# A minibinder for a SPOR domain-containing protein

The target is a SPOR domain-containing protein from a Hyphomicrobiales bacterium.

Target sequence: MASTIGAPLTITPPDAATPTVEASAAPPEAAQTTEIPEKMVDARTTATGGPAYSLRLASSLSESDARATLSQLQRQFPGALQNGSVTRDNLGSFGVFYRVKVGPLSREAAERVCSRLRSAGKKCIVTPG

Starting binder: SEEEEEQEIEIIRDEFEEIFLAYMNRLKAKGLLTARAQKFFKRFRKFFGPEAVKKLMKAAGGNRKKVKKAFIKMLEEGLKAVIKKEKQ

This is the structural model for those sequences.
Amino acid sequence: MASTIGAPLTITPPDAATPTVEASAAPPEAAQTTEIPEKMVDARTTATGGPAYSLRLASSLSESDARATLSQLQRQFPGALQNGSVTRDNLGSFGVFYRVKVGPLSREAAERVCSRLRSAGKKCIVTPG
Amino acid sequence: SEEEEEQEIEIIRDEFEEIFLAYMNRLKAKGLLTARAQKFFKRFRKFFGPEAVKKLMKAAGGNRKKVKKAFIKMLEEGLKAVIKKEKQ
């Protein structure tokens, strides 16, 4: 450990190259205020295209291991994980890994499924998007 | 909003665990997952508990990409030092 950057693993990056917050002053969202009333709805309606949620169940560096894990979980929880898939995620120079995910689900459905998995001792993380 | 922060921290910690897995497997494949490297991983992993991630998020102004970059940079530098020491 003596050859690390000479600091204990401090939380604050001691030497941020750009200490400024990159506030994304992207085009002002005001352009979105021209709202597209074509699908006018009462703002409080239950017509939900609400945000989709997904569940993170497992990760592996082997695609076959991830697929086997998904299959095993689907057998243990029949019907609950039908939207399950293995997604490929590129860590750049660290290579590729594979996530076992379930979605899209409503927030309520995602929480309910995760509760079942956690009660059985399985990892489950509810993730927006 | 504290619920949202807690959820985000859990997601970030899960991503950190994925990164640990990637590094350990990469070193194992190269024959470099020595006892010293494993000890480093164990210590580094313990350091990044929920409180440490929370502090790192605050220092990064809530920028999740900055948190991940800092985590990866610290991990890479520590591993490089451990591996270099092993070869000497």
């Amino acid at each position: 450990m003596a050859s690390t950057i000479g600091a204990p693993l401090t939380i604050t990056p001691p030497d941020a190259a750009t200490p400024t917050v990159e506030a994304s002053a992207a085009p002002p969202e005001a352009a979105q205020t021209t709202e597209i009333p074509e699908k006018m709805v009462d703002a409080r309606t239950t017509a939900t295209g609400g945000p989709a949620y997904s569940l993170r169940l497992a990760s592996s560096l082997s695609e076959s291991d991830a697929r086997a894990t998904l299959s095993q979980l689907q057998r243990q929880f029949p019907g609950a994980l039908q939207n399950g898939s293995v997604t490929r995620d590129n860590l750049g120079s660290f290579g590729v890994f594979y996530r076992v995910k379930v979605g899209p689900l409503s927030r309520e459905a995602a929480e309910r499924v995760c509760s079942r998995l956690r009660s059985a001792g399985k990892k489950c993380i509810v993730t927006p998007g | 909003s504290e619920e949202e922060e807690e959820q985000e921290i859990e997601i970030i910690r899960d991503e950190f665990e994925e990164i640990f897995l990637a590094y350990m497997n990469r070193l194992k494949a190269k024959g470099l997952l020595t006892a010293r490297a494993q000890k480093f991983f164990k210590r580094f992993r313990k350091f990044f508990g929920p409180e440490a991630v929370k502090k790192l998020m605050k220092a990064a102004g809530g920028n999740r990409k900055k948190v991940k970059k800092a985590f990866i940079k610290m991990l890479e530098e520590g591993l490089k030092a451990v591996i270099k020491k092993e070869k000497q």

All structures and outcomes here are computed predictions, and none comes from an experiment.

## 1. E18M/F47T/A59V

Glu18, in the binder's first helix, hydrogen-bonds to target Ser59, forms a salt bridge with Arg99 and rests against Phe97. Binder residues Phe47 and Ala59, in the second and third helices, make no steady target contact. The variant comes out behind the starting design in the prediction, and no reliable pose emerges. Methionine cannot replace the polar bonds of Glu18, although the other changes may also disturb the fold.

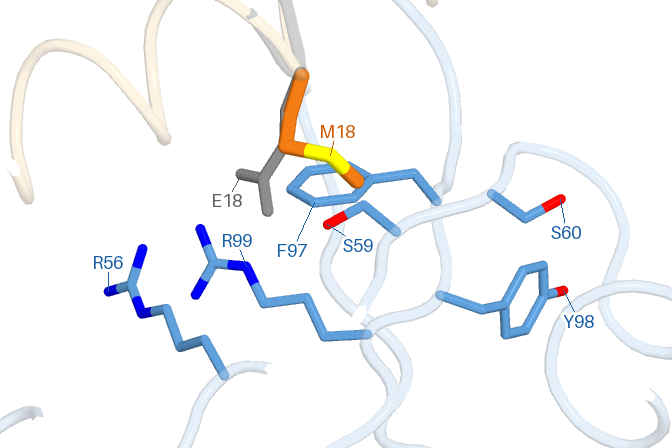
E18M is overlaid on the earlier pose near target Ser59, Phe97 and Arg99, with the old side chain gray, the new one orange and target residues blue. Here and below, any dashes link polar atoms that lie close in one sampled model; a bond that most other predictions lack is treated as absent in the text.

## 2. I11S/A22F/A52V

In the binder's first helix, Ile11 grazes target Ile125 and Val126, while Ala22 lies against target Phe94. Binder Ala52, in the third helix, has no lasting partner on the target. The prediction puts this variant behind, with its placement uncertain. A phenyl ring may be too bulky at position 22, but the three effects cannot be separated.

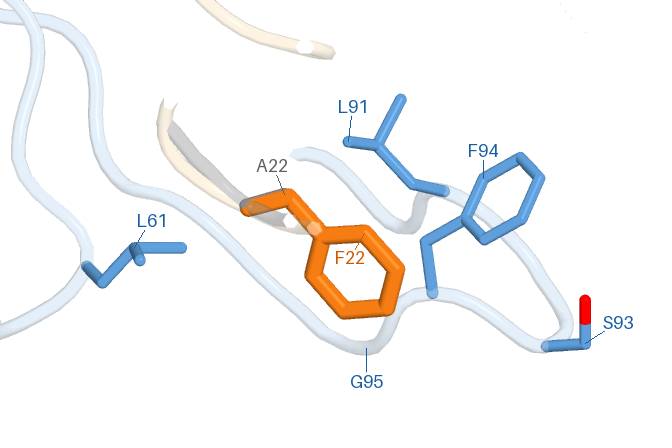
A22F is overlaid on the earlier pose near target Leu61, Leu91 and Phe94.

## 3. D14F

Binder Asp14, in the first helix, forms salt bridges with target Arg56 and Lys123 and touches Ile125. With phenylalanine here, the variant comes out far ahead in the prediction and becomes the working design.

The ring packs against target Arg56, Ala58, Ser59, Arg99 and Ile125. The binder also shifts: its Glu18 gains contact with target Leu91 and its Ile19 with Phe94, while its Leu21 leaves Leu61 and its Arg26 stops packing on Phe94. Arginine offers a hydrocarbon stem and a flat head group as well as a charge, and covering such surfaces appears to be worth more here than the salt bridges given up.

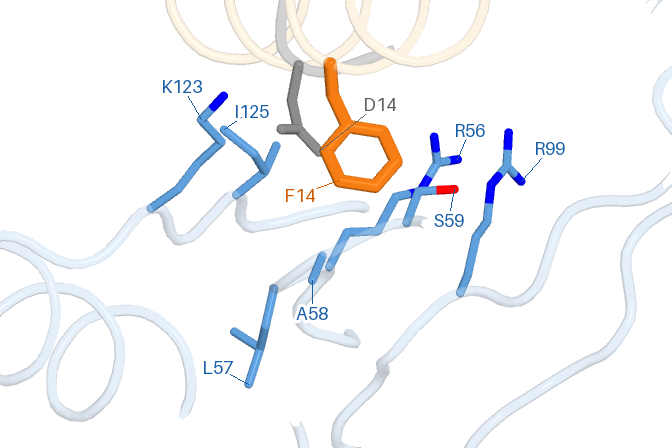
D14F is shown among target Arg56, Ala58, Ser59, Arg99 and Ile125.

## 4. E17Q/Y23M/N63D

On the binder's first helix, Glu17 brushes target Lys123 and Tyr23 packs against target Phe94. Binder Asn63 lies in a loop without steady target contact. This variant falls far behind in the prediction and has no dependable pose. Losing the aromatic pairing with Phe94 is one possible cause, though both other changes alter charge and could contribute.

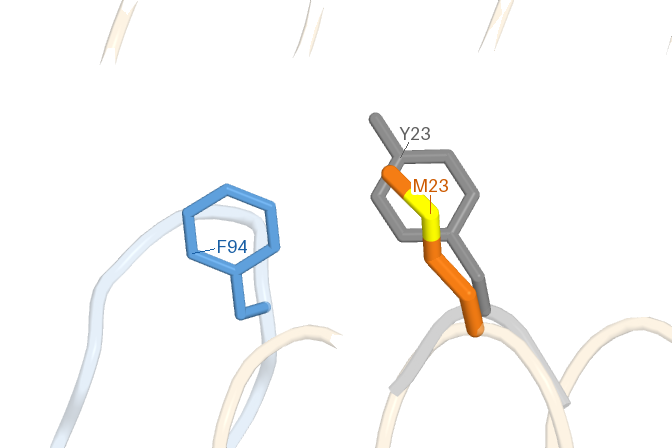
Y23M is overlaid on the earlier pose beside target Phe94.

## 5. E4K/F14W/E18L

Binder Glu4, early in the first helix, has no steady target contact. Binder Phe14 covers the patch around target Ala58 and Ile125, and binder Glu18 bonds to target Ser59 and Arg99. In the prediction the variant lands far behind, without a trustworthy pose. Tryptophan may overfill the patch, and leucine cannot make glutamate's polar bonds, but no single change can be blamed.

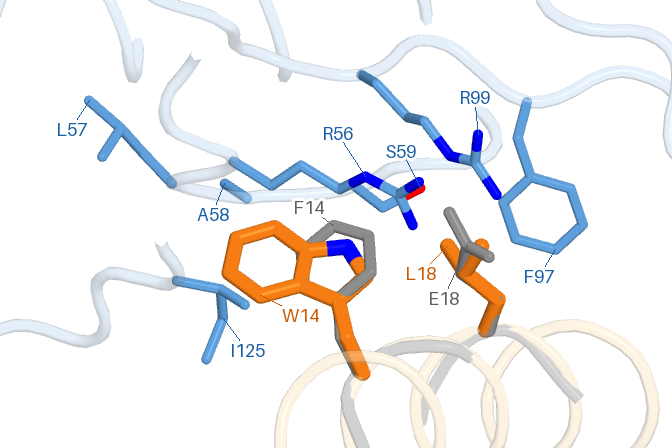
F14W/E18L is overlaid on the earlier pose near target Arg56, Ser59, Phe97, Arg99 and Ile125.

## 6. Q7M

Gln7, in the binder's first helix, touches target Val126 and hydrogen-bonds to its backbone. The methionine variant comes out ahead in the prediction, so Q7M joins D14F in the working design.

In a shifted pose, Met7 packs against target Tyr53, Val126 and Pro128. These strand residues present a largely nonpolar surface, which probably rewards a flexible hydrophobic side chain enough to outweigh the lost hydrogen bond.

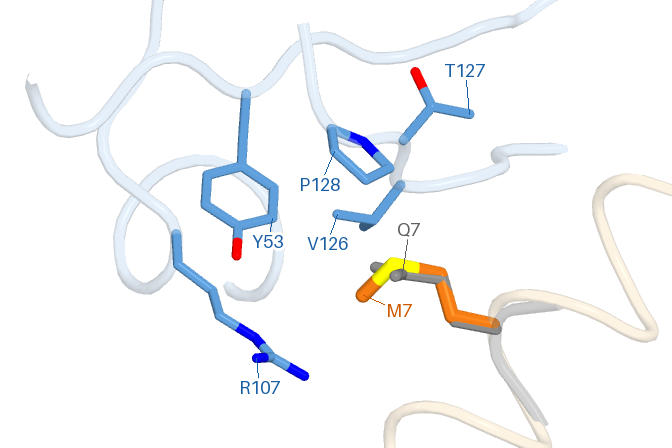
Q7M is shown beside target Tyr53, Val126 and Pro128, with the old binder laid onto the new pose.

## 7. K30Q

Lys30, late in the binder's first helix, makes no steady contact with the target. Replacing it with glutamine leaves the variant far behind in the prediction, and its pose is unresolved. A positive charge is lost, but the contacts do not explain the result.

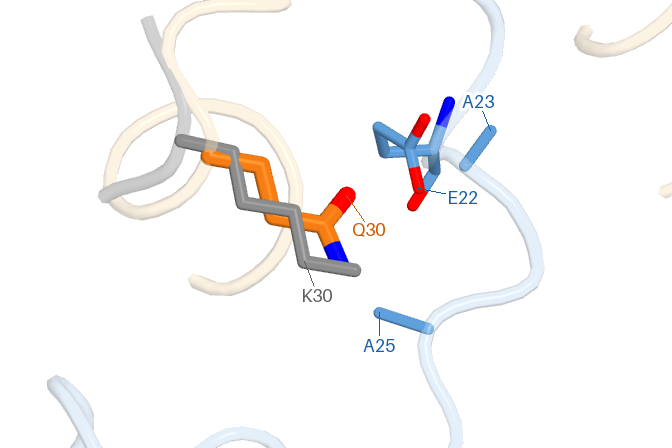
K30Q is overlaid on the earlier pose near target Glu22, Ala23 and Ala25.

## 8. A22G

The methyl group of binder Ala22 rests on target Phe94. With glycine in its place, the variant comes out far behind in the prediction.

Gly22 only skims target Phe94 and Phe97. As the pose shifts, binder Leu21 regains target Leu61, but binder Phe14 loses target Arg99. The methyl group probably fills a small space against the aromatic surface, and glycine's flexibility may also weaken the helix.

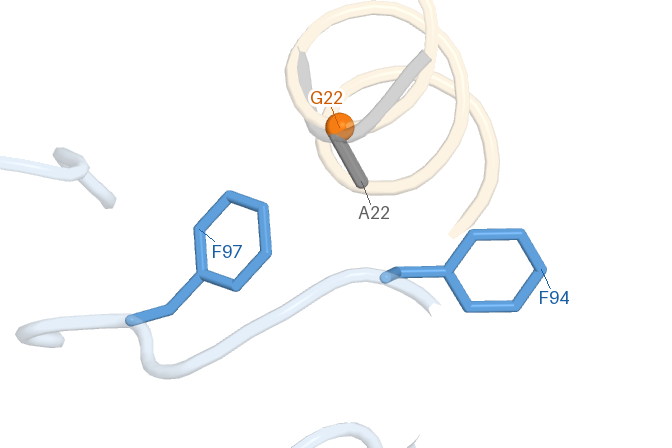
A22G is shown beside target Phe94 and Phe97, with the old binder laid onto the new pose.

## 9. I11V/F14S/F44L

Binder Ile11 now packs against target Thr127, and binder Phe14 spans target Arg56, Ala58, Ser59, Arg99 and Ile125. Phe44, in the binder's second helix, has no regular target partner. The prediction places this variant far behind and gives it no firm pose. All three side chains shrink. Serine's inability to cover the ring's patch is a likely cause, though it is not tested alone.

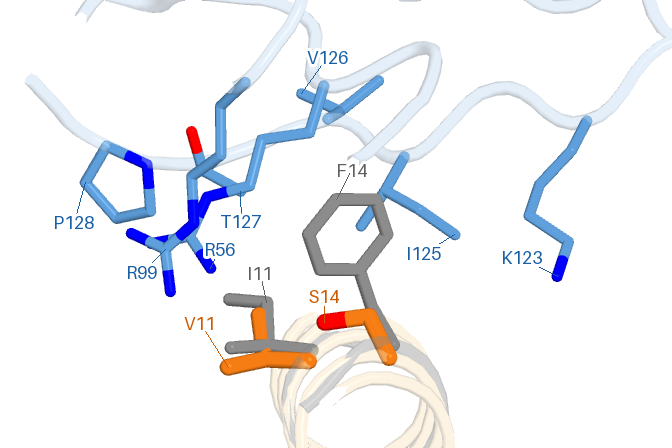
I11V/F14S is overlaid on the earlier pose near target Arg56, Arg99, Ile125 and Thr127.

## 10. E15Q

Glu15, in the binder's first helix, forms a salt bridge with target Arg56. The glutamine variant comes out behind in the prediction. The pose shifts, and Gln15 holds no steady target contact. Because the two side chains are nearly the same size, the negative charge seems to be what matters.

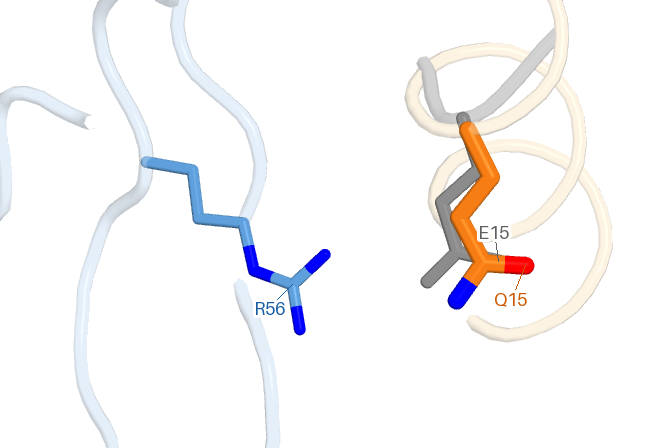
E15Q is shown beside target Arg56, with the old binder laid onto the new pose.

## 11. L21F

Leu21, in the binder's first helix, currently packs against target Phe97. Phenylalanine here sends the variant far behind in the prediction, with no credible pose. Although two aromatic rings can pair well, this site may lack room for a broad, rigid side chain.

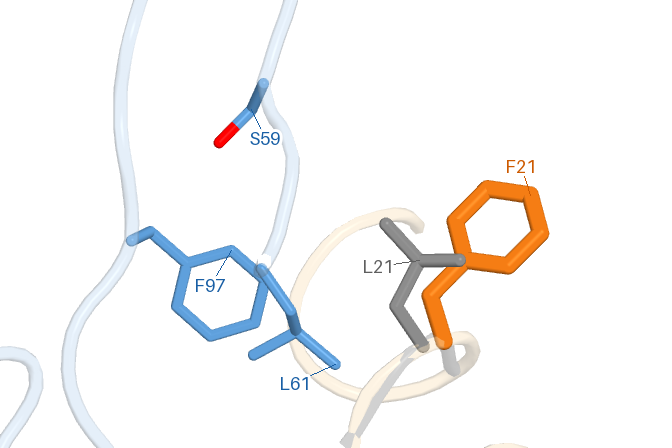
L21F is overlaid on the earlier pose near target Ser59, Leu61 and Phe97.

## 12. E10D/L21M/K80R

Binder Glu10, in the first helix, touches target Ile125 but no longer has its starting salt bridge to target Arg118. Binder Leu21 lies against target Phe97, and Lys80, in the binder's fourth helix, makes no steady target contact. Together the changes come out ahead in the prediction, and all three enter the working design.

After a shift in pose, Asp10 pairs with target Arg118 while still touching Ile125. Met21 reaches target Ser59 as well as Phe97, and Arg80 remains without a target partner. Unbranched, flexible methionine may fit where phenylalanine apparently cannot, and the restored salt bridge may help too. The gain can only be assigned to the set.

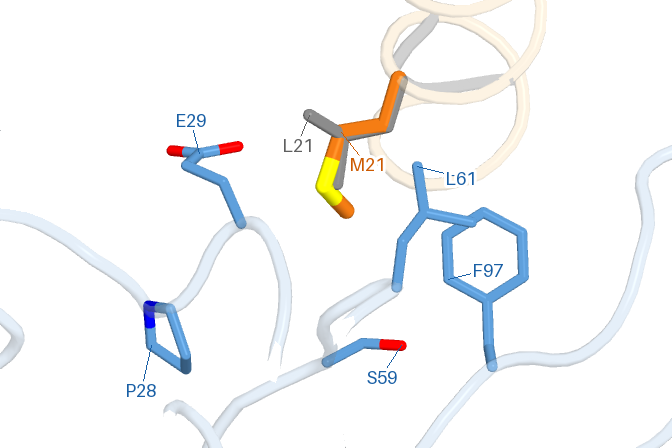
L21M is shown near target Ser59, Leu61 and Phe97, with the old binder laid onto the new pose.

## 13. E15Q/A22G/A60N

Binder Glu15 pairs with target Arg56, and binder Ala22 now touches both target Phe94 and Phe97. Ala60, in the binder's third helix, has no lasting target contact. This combination finishes far behind in the prediction and cannot be placed reliably. E15Q and A22G were each unfavorable alone, so the lost charge and methyl group could account for the result, whatever A60N does.

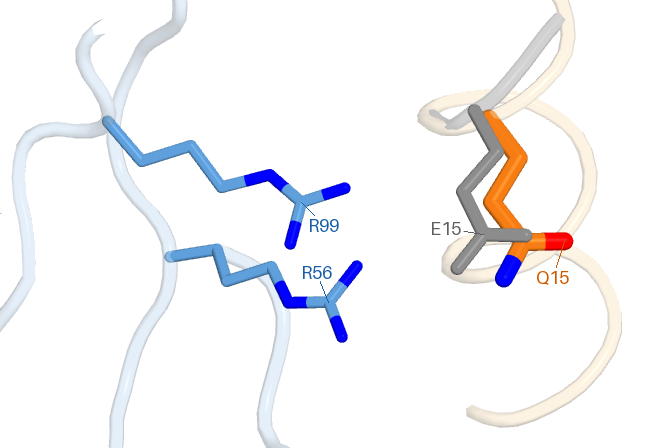
E15Q is overlaid on the earlier pose near target Arg56 and Arg99.

## 14. K87A

Lys87, near the end of the binder's fourth helix, makes no steady target contact. The alanine variant comes out about level in the prediction and is not carried forward. The pose shifts, but Ala87 also stays clear of the target, suggesting that this side chain contributes little to recognition.

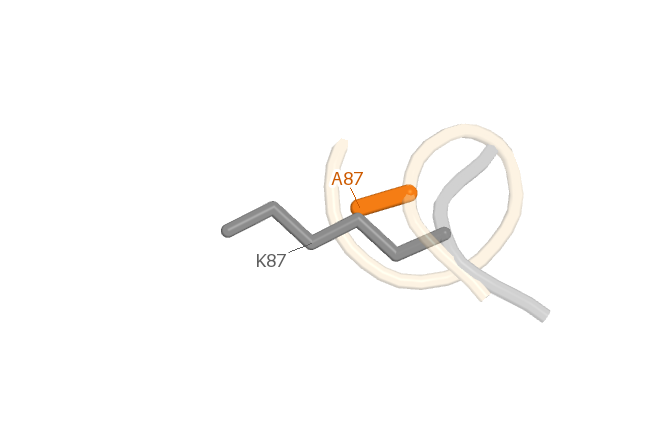
K87A is shown with the old binder laid onto the new pose and no target residue close enough to draw.

## 15. E18A/Y23H/A35S

Binder Glu18 bonds to target Ser59 and Arg99 and packs against Leu91 and Phe97. Binder Tyr23 meets target Phe94, while Ala35, in the binder's second helix, has no steady target partner. The prediction leaves the variant far behind, its pose in doubt. Alanine cannot supply glutamate's bonds or reach, and histidine is smaller and more polar than tyrosine. Either loss could matter, and A35S is not ruled out.

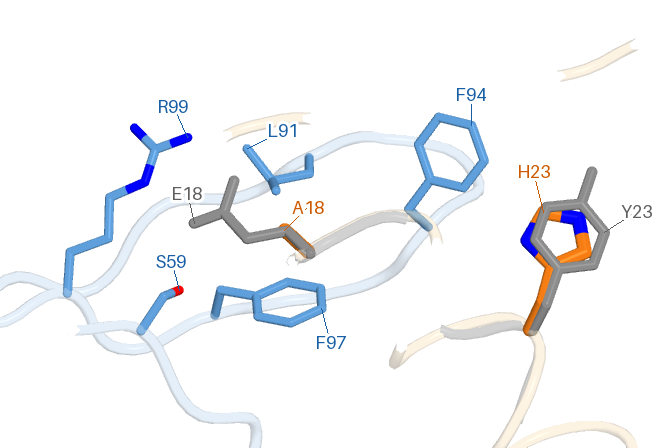
E18A/Y23H is overlaid on the earlier pose near target Ser59, Leu91, Phe94, Phe97 and Arg99.

## 16. K69M

Lys69, in the binder's fourth helix, has no steady contact with the target. With methionine, the variant comes out far behind in the prediction. Met69 packs against target Leu91, but the binder adopts a different pose. The new hydrophobic contact may therefore come at the expense of a better overall arrangement.

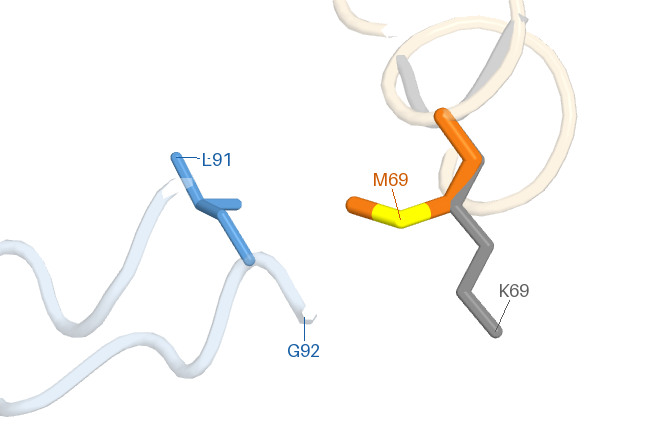
K69M is shown near target Leu91 and Gly92, with the old binder laid onto the new pose.

## 17. E18R

Binder Glu18 accepts a hydrogen bond from target Ser59 and pairs with Arg99, alongside Leu91 and Phe97. Reversing its charge puts the variant far behind in the prediction, and no convincing pose remains. A longer, positive side chain would probably repel Arg99. This lone change supports the idea that losing glutamate also hurt the combinations carrying methionine, leucine or alanine here.

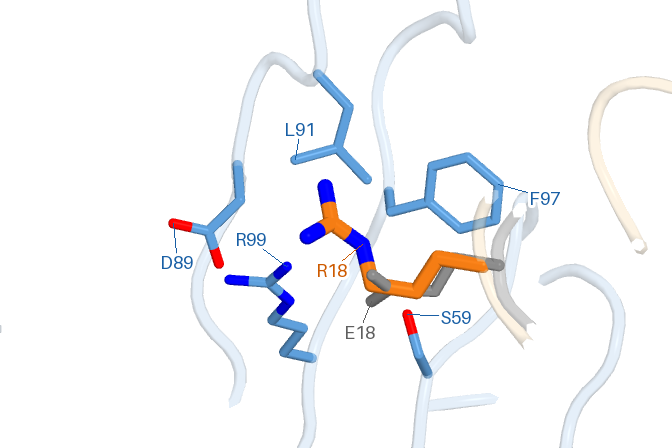
E18R is overlaid on the earlier pose near target Ser59, Leu91, Phe97 and Arg99.

## 18. E4D

Binder Glu4 now makes only glancing contact with target Arg107. In the prediction, the aspartate variant comes out roughly even, and the working design keeps glutamate. The pose shifts and Asp4 forms a salt bridge with Arg107. At this edge of the interface, exposure to water may leave such a pair with little net benefit.

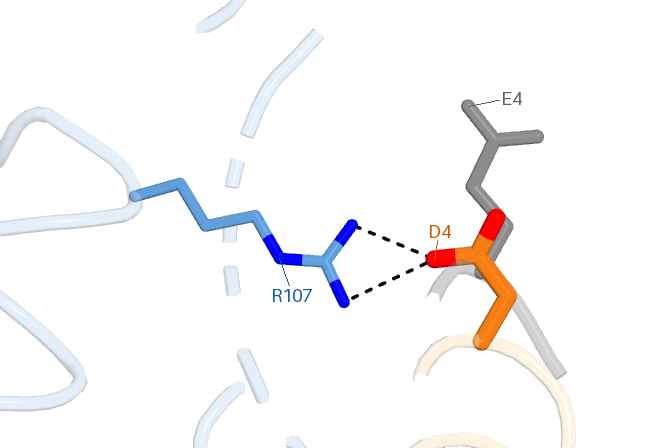
E4D is shown beside target Arg107.

## 19. E15L

Binder Glu15 holds its salt bridge with target Arg56. The leucine variant ends up far behind in the prediction, lacking any well-defined pose. Like glutamine, leucine has no charge to offer, and it cannot form side-chain hydrogen bonds either. Arg56 thus seems to suit a ring at binder position 14 but an acid at position 15.

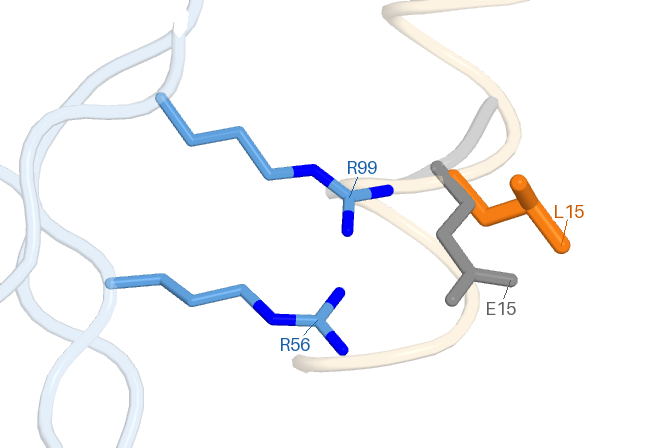
E15L is overlaid on the earlier pose near target Arg56 and Arg99.

## What the predictions favor

The best design is variant 12, carrying Q7M/E10D/D14F/L21M/K80R. It comes out far ahead of the starting binder in the prediction, and its interface is modelled with confidence.

Final binder: SEEEEEMEIDIIRFEFEEIFMAYMNRLKAKGLLTARAQKFFKRFRKFFGPEAVKKLMKAAGGNRKKVKKAFIKMLEEGLRAVIKKEKQ

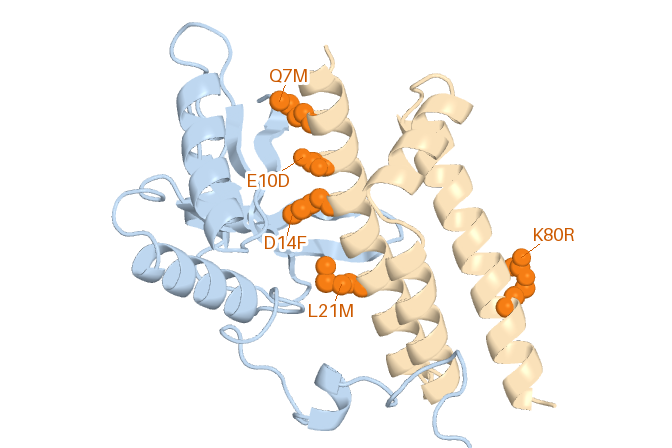
The final complex is shown with the target pale blue, the binder pale orange and the side chains that differ from the start as orange spheres.

The predictions favor a binder whose first helix carries nearly the whole interface, combining fitted hydrophobic side chains with well-placed acids. The clearest gains come from phenylalanine at binder position 14, over target Ala58, Ile125 and the neighboring arginines, and methionine at position 7, against target Tyr53, Val126 and Pro128. Beside the ring, binder Glu15 serves target Arg56, and binder Glu18 serves target Ser59 and Arg99. Aspartate at position 10, facing target Arg118, and methionine at 21, facing target Ser59 and Phe97, are supported only as part of a set.

Target Phe94 and Phe97 appear to suit a small alanine at binder position 22, with binder Ile19, Tyr23 and Ile72 also surrounding Phe94. Further modelled contacts, not tested individually, join binder Glu3 to target Arg107, Ile11 to Thr127, Asn25 to Leu61 and Arg26 to the backbone of Ser93.

The predictions argue against giving up the acids at binder positions 15 and 18, placing phenylalanine at 21 or glycine at 22, and introducing K30Q or K69M. Tryptophan and serine at 14 are also suspect, though each appears only alongside other changes. An added contact is not sufficient in itself: this target seems to reward side chains that fit while keeping the first helix seated along its surface.